# Interface edits in a minibinder against a Saccharopolyspora DUF600 protein

The binder covered an exposed strand edge on a DUF600 family protein from Saccharopolyspora, together with an adjacent loop and one face of a helix. All structures described here were computed, and every gain, loss or lack of change in binding was likewise an estimate rather than a measurement.

Target sequence: MTAPLQLSPEQQNELLSDLTLRLVEALPEQGWTKLVLEYRHVGKHIQTSVGLITENNEIQHWDPPAYIWRYFQTLRHGMYTEGQGTWFSIQFTVDQPDTYRVQYNYEVEPKWGTPSAEEFQVDLERYPRTDEHMPAWFREKIS

Starting sequence of the 63-residue minibinder: DWVVEFEFFGPSFKEEVEETIKIIEEILKKNGLTYNFKEKSKILISKNGLRLILTDEEFDILF

In silico complex, binder last:
Amino acid sequence: MTAPLQLSPEQQNELLSDLTLRLVEALPEQGWTKLVLEYRHVGKHIQTSVGLITENNEIQHWDPPAYIWRYFQTLRHGMYTEGQGTWFSIQFTVDQPDTYRVQYNYEVEPKWGTPSAEEFQVDLERYPRTDEHMPAWFREKIS
Amino acid sequence: DWVVEFEFFGPSFKEEVEETIKIIEEILKKNGLTYNFKEKSKILISKNGLRLILTDEEFDILF
Repeated sequence: MTAPLQLSPEQQNELLSDLTLRLVEALPEQGWTKLVLEYRHVGKHIQTSVGLITENNEIQHWDPPAYIWRYFQTLRHGMYTEGQGTWFSIQFTVDQPDTYRVQYNYEVEPKWGTPSAEEFQVDLERYPRTDEHMPAWFREKIS
Repeated sequence: DWVVEFEFFGPSFKEEVEETIKIIEEILKKNGLTYNFKEKSKILISKNGLRLILTDEEFDILF
């Protein structure tokens, strides 16, 4: 498959807004203040994390609908910039009742179980990086 | 193949892992696929996580 175009800022916002709507629809009406999703990805290696913060500031696990993870795949693919790769992880936060915040990580090695060297090579093949856009920790994985 | 890891928090880890496995099995079954959760080369359960090895087809259905 060829990815002909990057997602525009508007398209990115539409995806994030739709994702928020889907998450809020699945969440309880009350009892929570914040939902935090972490999604970490390189090559064919993905790690997910879900934390639901209650009104008592306790962290609970919550199972989102499985399809919501596709939003992050679509974003990661659509945010590739020629020669610069794409992000390695995203933290997506929904504050009660329906406000989202997003943080993309392009620079720091995600906290994950060690992906194999092959996965970094696969990712580099799909999302090429010039030398100046290759973090030192990433370079160490493929050398 | 794909490596997919789920990180879990809180005291109900065993129940949460079992529920996640059940959800995945249901989705795959509805799409005509069966996943062998007893094959140790394809599933690893740790203190705070679940790791699955998925074919491209299984991954595309789930993610």

The binder's first strand paired with the target's strand edge, its V3, E5 and E7 forming backbone hydrogen bonds with target K44, I46 and T48. Its first helix lay against target loop residues H61 and D63, while its second helix and C-terminus reached target K44, I46, W69, R70 and Q73. Each mutant was made from, and compared with, the best design up to that point, called the reference. All edits refer to binder positions.

## D1→E + E16→R

D1→E + E16→R made predicted binding weaker. Position 1 stayed at the fringe of the interface. In the first helix, R16 kept the glutamate's packing against target H61 and added a salt bridge to target D63, but binder I23 lost its contact with D63. The new charge pair may have come at the expense of that packing, although neither edit was tested alone.

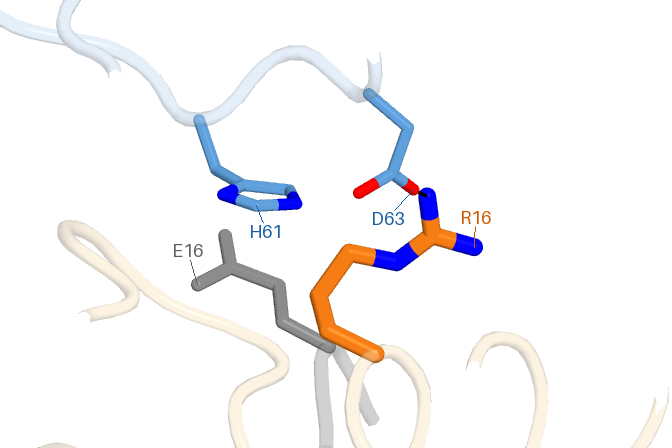
E16→R beside target H61 and D63, with the old side chain in gray, the new one in orange and target residues in blue. In every panel, a dashed line is a polar contact in that particular model; the text follows the consensus of the predictions, so the two can differ.

## E19→K + F63→M

E19→K + F63→M, within the binding region, favored binding to the target in the model. Position 19, in the first helix, only grazed target D63 with either charge. At the C-terminus, F63 had rested on target W69 and made backbone hydrogen bonds to R70 and Q73. M63 kept the W69 and Q73 contacts, lacked the R70 bond and also reached target I46. Flexible methionine may fit this hydrophobic patch better than a rigid ring, but the gain belonged to the pair. Both edits entered the reference.

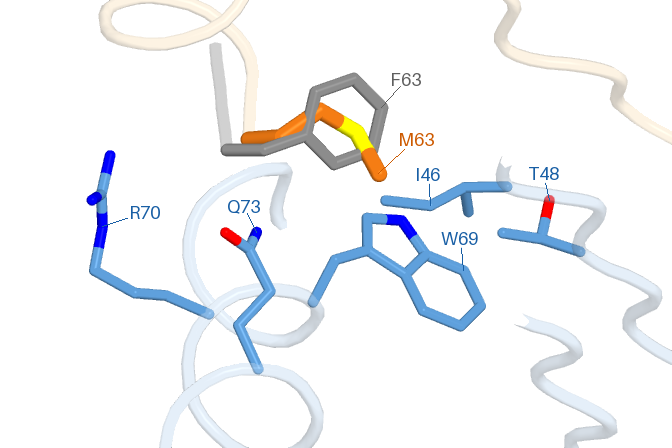
F63→M among target I46, T48, W69, R70 and Q73.

## T20→Y

Bearing T20→Y, the binder was predicted to bind the target less strongly. In the reference, T20 of the first helix formed a hydrogen bond to target D63. Tyrosine made only glancing contact there, and binder I23 no longer lay against D63. The ring was probably too large to place its hydroxyl where threonine's had been.

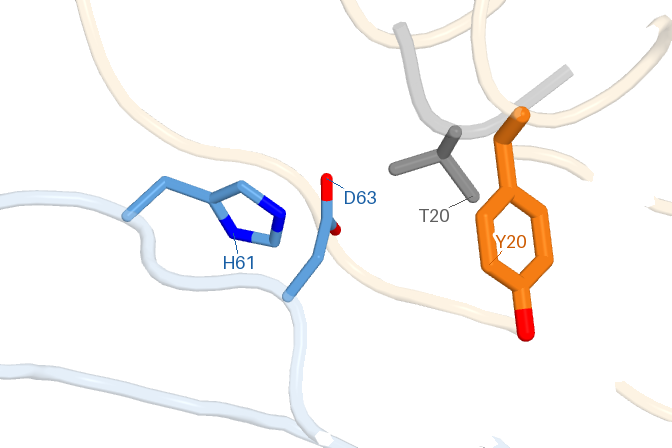
T20→Y near target H61 and D63.

## E5→D

E5→D made computed binding stronger and was carried forward. Like glutamate, aspartate at this strand position hydrogen-bonded to target H45, lay against Q47 and paired with the backbone of I46 and T48. An additional backbone bond to T48 disappeared. The contacts did not explain the gain, though a shorter side chain may give up less freedom in holding H45.

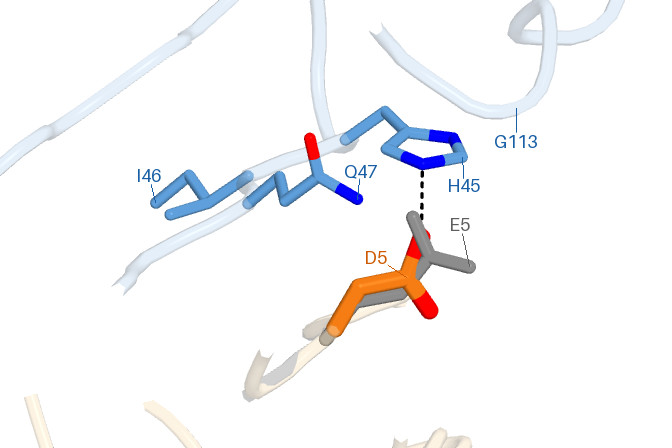
E5→D with target H45, I46, Q47 and G113.

## M63→L

M63→L, at the C-terminal end of the binding region, was predicted to disfavor binding. In the current reference, M63 touched target I46 and W69 and bonded backbone to backbone with R70. Leucine retained W69 and hydrogen bonds from its backbone to R70 and Q73, but lost I46 and the bond to the R70 backbone. Binder I61 gained a backbone bond to R70. The shorter, branched side chain apparently could not span the patch as methionine did.

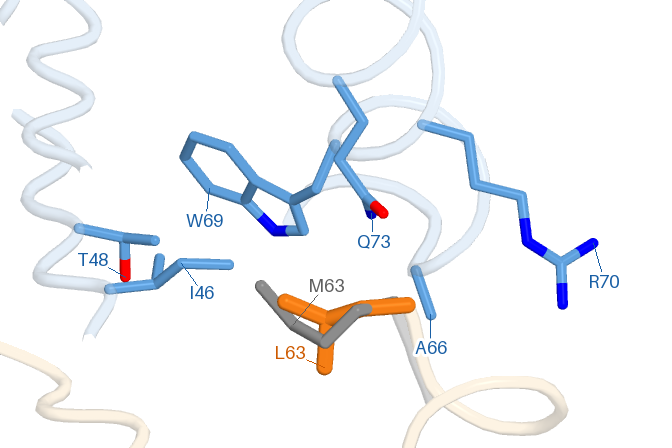
M63→L among target I46, A66, W69, R70 and Q73.

## D60→E + M63→D

Bearing D60→E + M63→D, the binder was expected to bind far less strongly. No reliable bound arrangement emerged, so new contacts could not be assigned. Previously, D60 in the second helix had bonded to target R70 through its backbone, and M63 had covered target I46 and W69. Placing a carboxylate on that hydrophobic surface was a plausible cost, but D60→E may also have contributed.

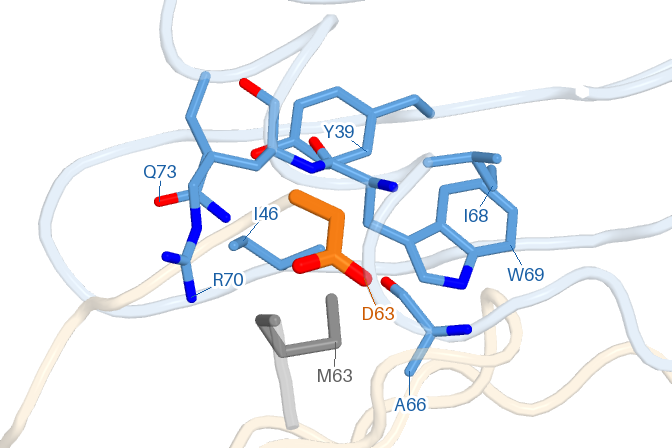
M63→D laid onto the reference pose, near target I46, W69, R70 and Q73.

## V3→I

V3→I made modelled binding weaker. Isoleucine preserved valine's strand pairing with target K44 and I46 and its packing against H45. Elsewhere, binder D5, F9 and I61 gained contacts with target T48, V50 and R70, respectively, while M63 lost its bond to the R70 backbone. These mixed changes offered no clear explanation.

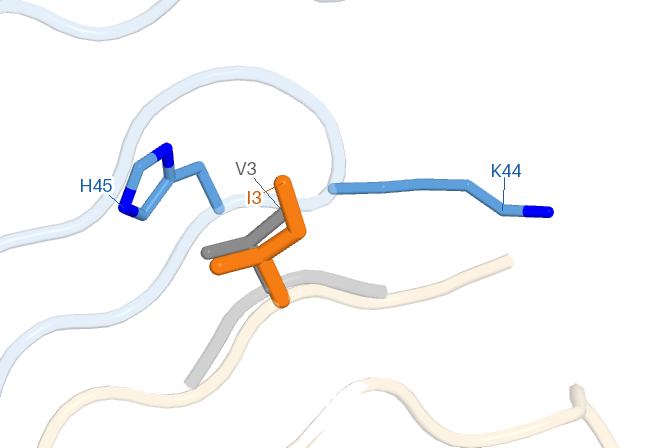
V3→I beside target K44 and H45.

## S41→A

S41→A, in a binder loop, disfavored predicted binding. Neither serine nor alanine made a persistent contact with the target, yet binder M63 again lost its bond to the backbone of target R70. The effect was presumably indirect, perhaps arising from a change in the loop once the hydroxyl was removed.

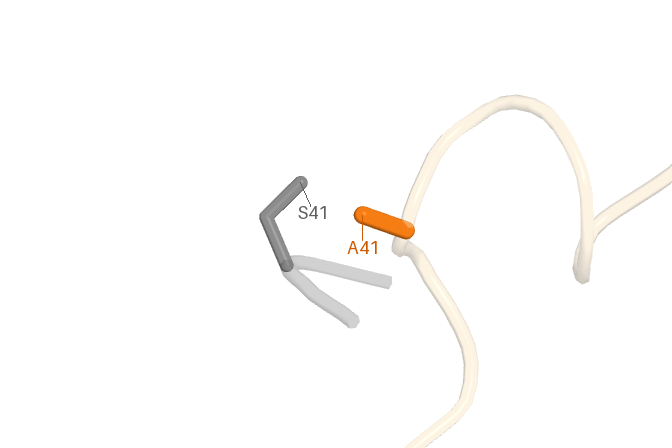
S41→A, with no target residue close enough to be drawn.

## D1→Q + F9→Q

Bearing D1→Q + F9→Q, the binder bound with about the same predicted strength, and the reference was retained. Position 1 still only brushed target K44. In the loop after the first strand, F9 had lain against target S49 and I59, whereas Q9 hydrogen-bonded to S49 and paired with the backbone of H61. Polar bonds may have roughly compensated for the lost packing.

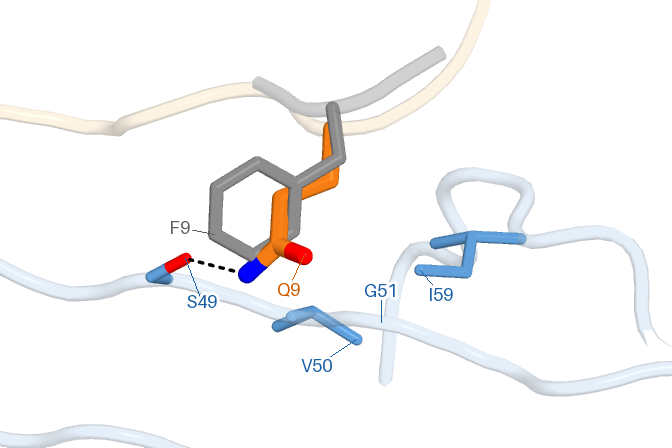
F9→Q with target S49, V50, G51 and I59.

## D1→N + D5→Y

D1→N + D5→Y weakened computed binding. N1 remained marginal to target K44. Y5 kept the strand pairing and the contact with target Q47, but lost aspartate's hydrogen bond to H45, and binder V3 also came away from that histidine. This suggested that H45 is better served by a small hydrogen-bond acceptor than by a bulky ring, although the edits were not separated.

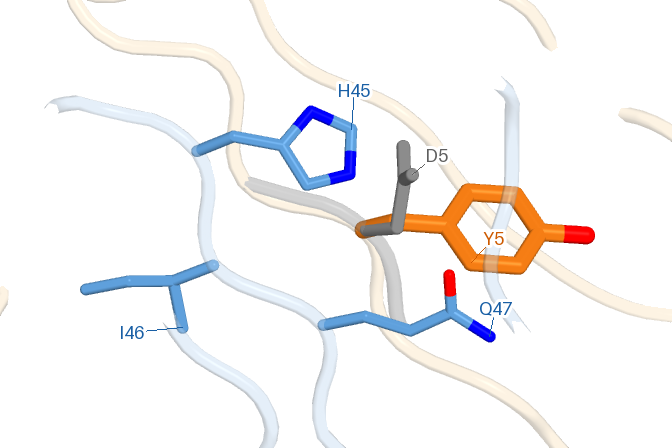
D5→Y beside target H45, I46 and Q47.

## D60→F + M63→L

Within the binding region, D60→F + M63→L strongly disfavored modelled binding. L63 again lost target I46 and the bond to the R70 backbone, while F60 kept aspartate's backbone hydrogen bond to R70. The drop exceeded that of M63→L alone, implicating D60→F. Its contacts did not show why, but removing a negative charge near the arginine or exposing a hydrophobic ring could be costly.

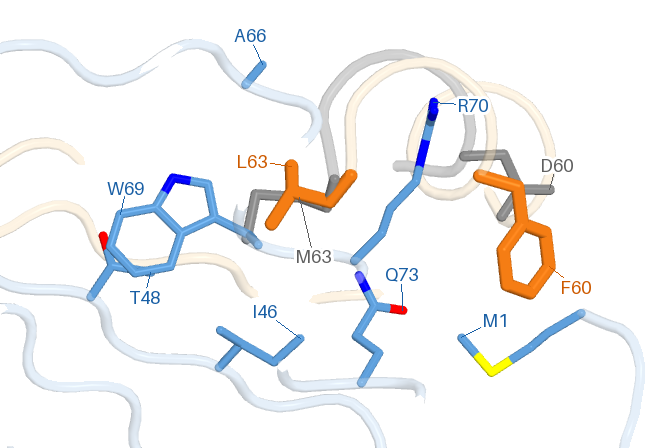
D60→F + M63→L near target I46, A66, W69, R70 and Q73.

## F8→E

With F8→E, the binder was predicted to bind much less strongly. F8, in the first strand, had rested against target H61, whereas glutamate found no lasting partner. The binder shifted on the target, and its E7 lost packing against target S49. The aromatic ring probably helped seat this end of the strand, a role that a flexible, charged side chain would fill poorly.

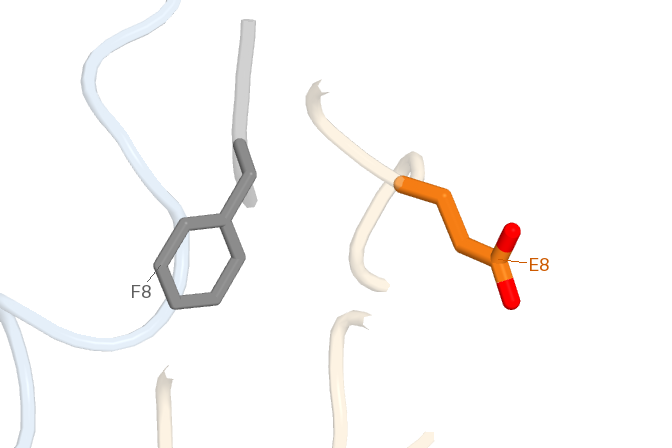
F8→E with the reference binder laid onto the mutant's pose and no target residue close enough to be drawn.

## D56→I

D56→I made predicted binding far weaker. D56, in the second helix, had formed a salt bridge with target K44, which isoleucine cannot do. The mutant could not be placed on the target with confidence, so its contacts were unknown, but the result suggested that this charge pair anchored the helix.

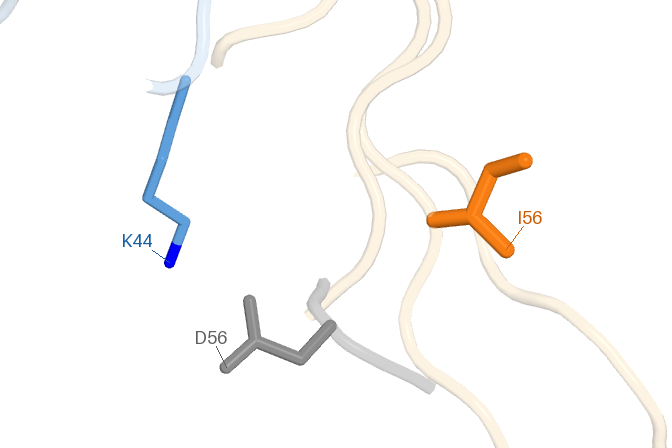
D56→I laid onto the reference pose beside target K44.

## R51→S + D60→W

R51→S + D60→W greatly disfavored binding in the model. R51, in the third strand, had skimmed target H45 and G113, and serine made no stable contact. W60 kept the backbone hydrogen bond to target R70, but binder M63 lost its bond to that residue's backbone. The result was consistent with aromatic residues being unsuited to position 60, though a cost from R51→S could not be excluded.

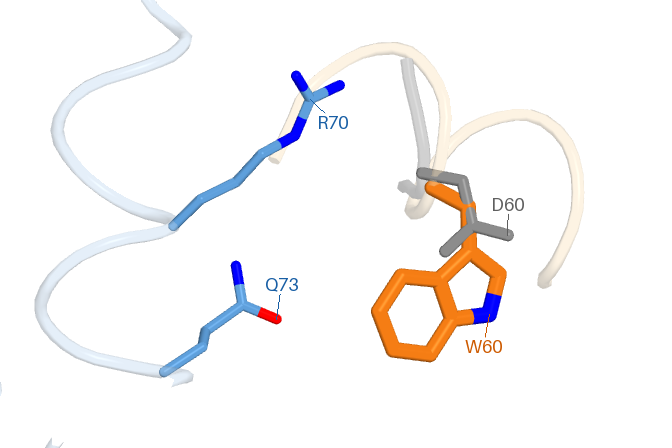
D60→W beside target R70 and Q73.

## D56→E + M63→L

Carrying D56→E + M63→L, the binder was expected to bind less strongly. E56 preserved the salt bridge to target K44, while L63 once more lost target I46 and the bond to the R70 backbone. The decline resembled that of M63→L alone, suggesting that the longer acid at position 56 was tolerated.

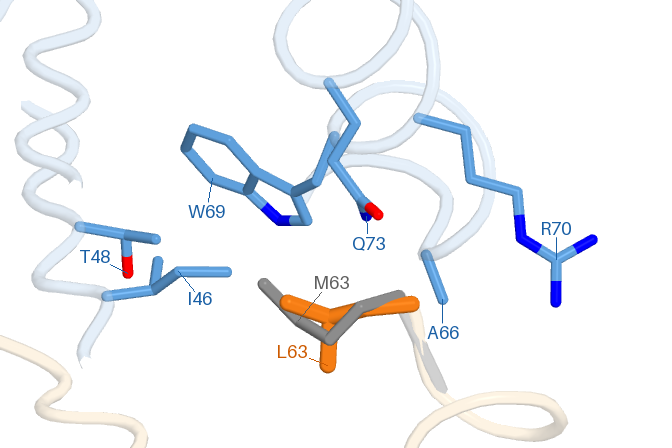
M63→L with target I46, T48, W69, R70 and Q73.

## E16→D

E16→D made predicted binding stronger and entered the reference. E16, in the first helix, had lain against target H61 with its carboxylate close to that of target D63, a proximity that appeared with E19→K + F63→M. Aspartate kept the H61 contact without that close approach. Shortening the side chain probably relieved repulsion while avoiding the bulk of the arginine tried earlier.

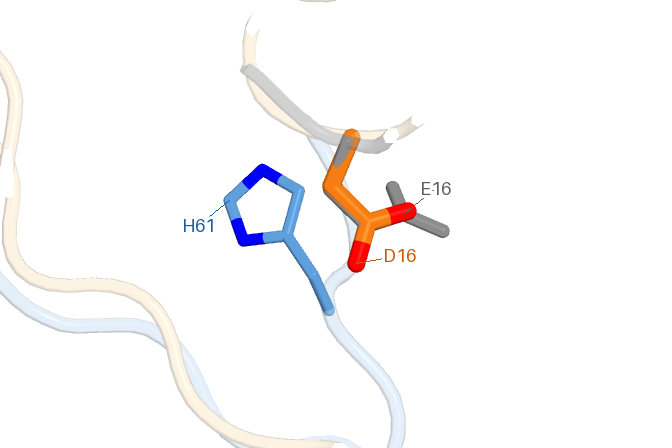
E16→D beside target H61.

## F6→M + F59→I

F6→M + F59→I had a roughly neutral influence on computed binding and was not carried forward. Position 6, in the first strand, had only slight contact with target T48 before and after. In the second helix, I59 lost the packing that F59 had made against target I46 and Q73, while binder F9 gained a backbone bond with target H61. Either these changes offset each other or the F59 ring contributed little.

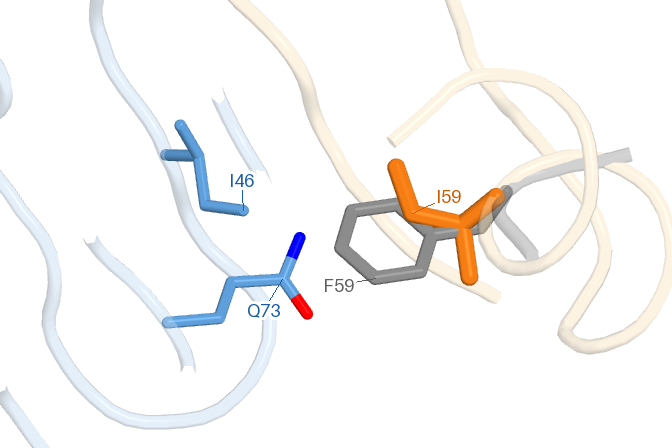
F59→I near target I46 and Q73.

## The final design: E5→D + E16→D + E19→K + F63→M

The best design combined these four edits. It was predicted to bind far better than the starting design, and its interface was modelled with confidence.

Final sequence: DWVVDFEFFGPSFKEDVEKTIKIIEEILKKNGLTYNFKEKSKILISKNGLRLILTDEEFDILM

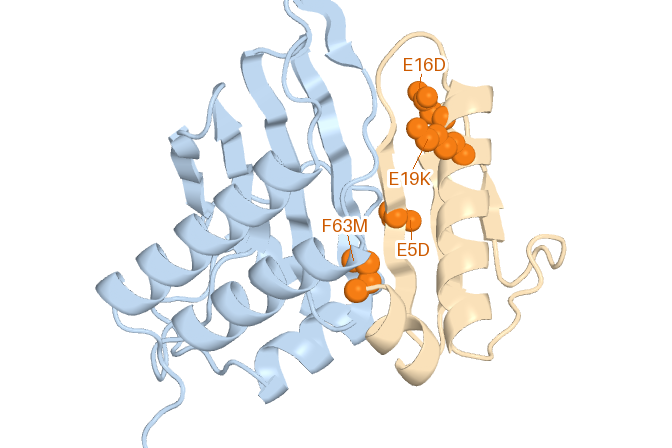
The whole final complex, with the target in pale blue, the binder in pale orange and the side chains that differ from the start as orange spheres.

## What this target wants from a binder

The predictions favored a binder strand paired with target K44, I46 and T48 through positions 3, 5 and 7. Valine was preferred to isoleucine at 3, a short acid facing target H45 did best at 5, and phenylalanine against target H61 was much preferred to glutamate at 8. Binder W2, lying on target H41, K44 and I46, and binder E7, salt-bridged to target R40, also formed part of this interface but were never varied.

Opposite target H61 and D63, the models favored small polar side chains, namely aspartate at 16 and threonine at 20. Toward the C-terminus, they favored an acid at 56 for target K44, methionine at 63 to span target I46 and W69, and keeping aspartate at 60, although that position was only changed in pairs. Paired edits at 1 and 9, and at 6 and 59, were tolerated.

The predictions argued against bulk at 20, a hydrophobic residue at 56, an acid at 8, leucine at 63 and alanine in place of the loop serine at 41. Less directly, they argued against arginine at 16, aromatic rings at 5 or 60 and an acid at 63.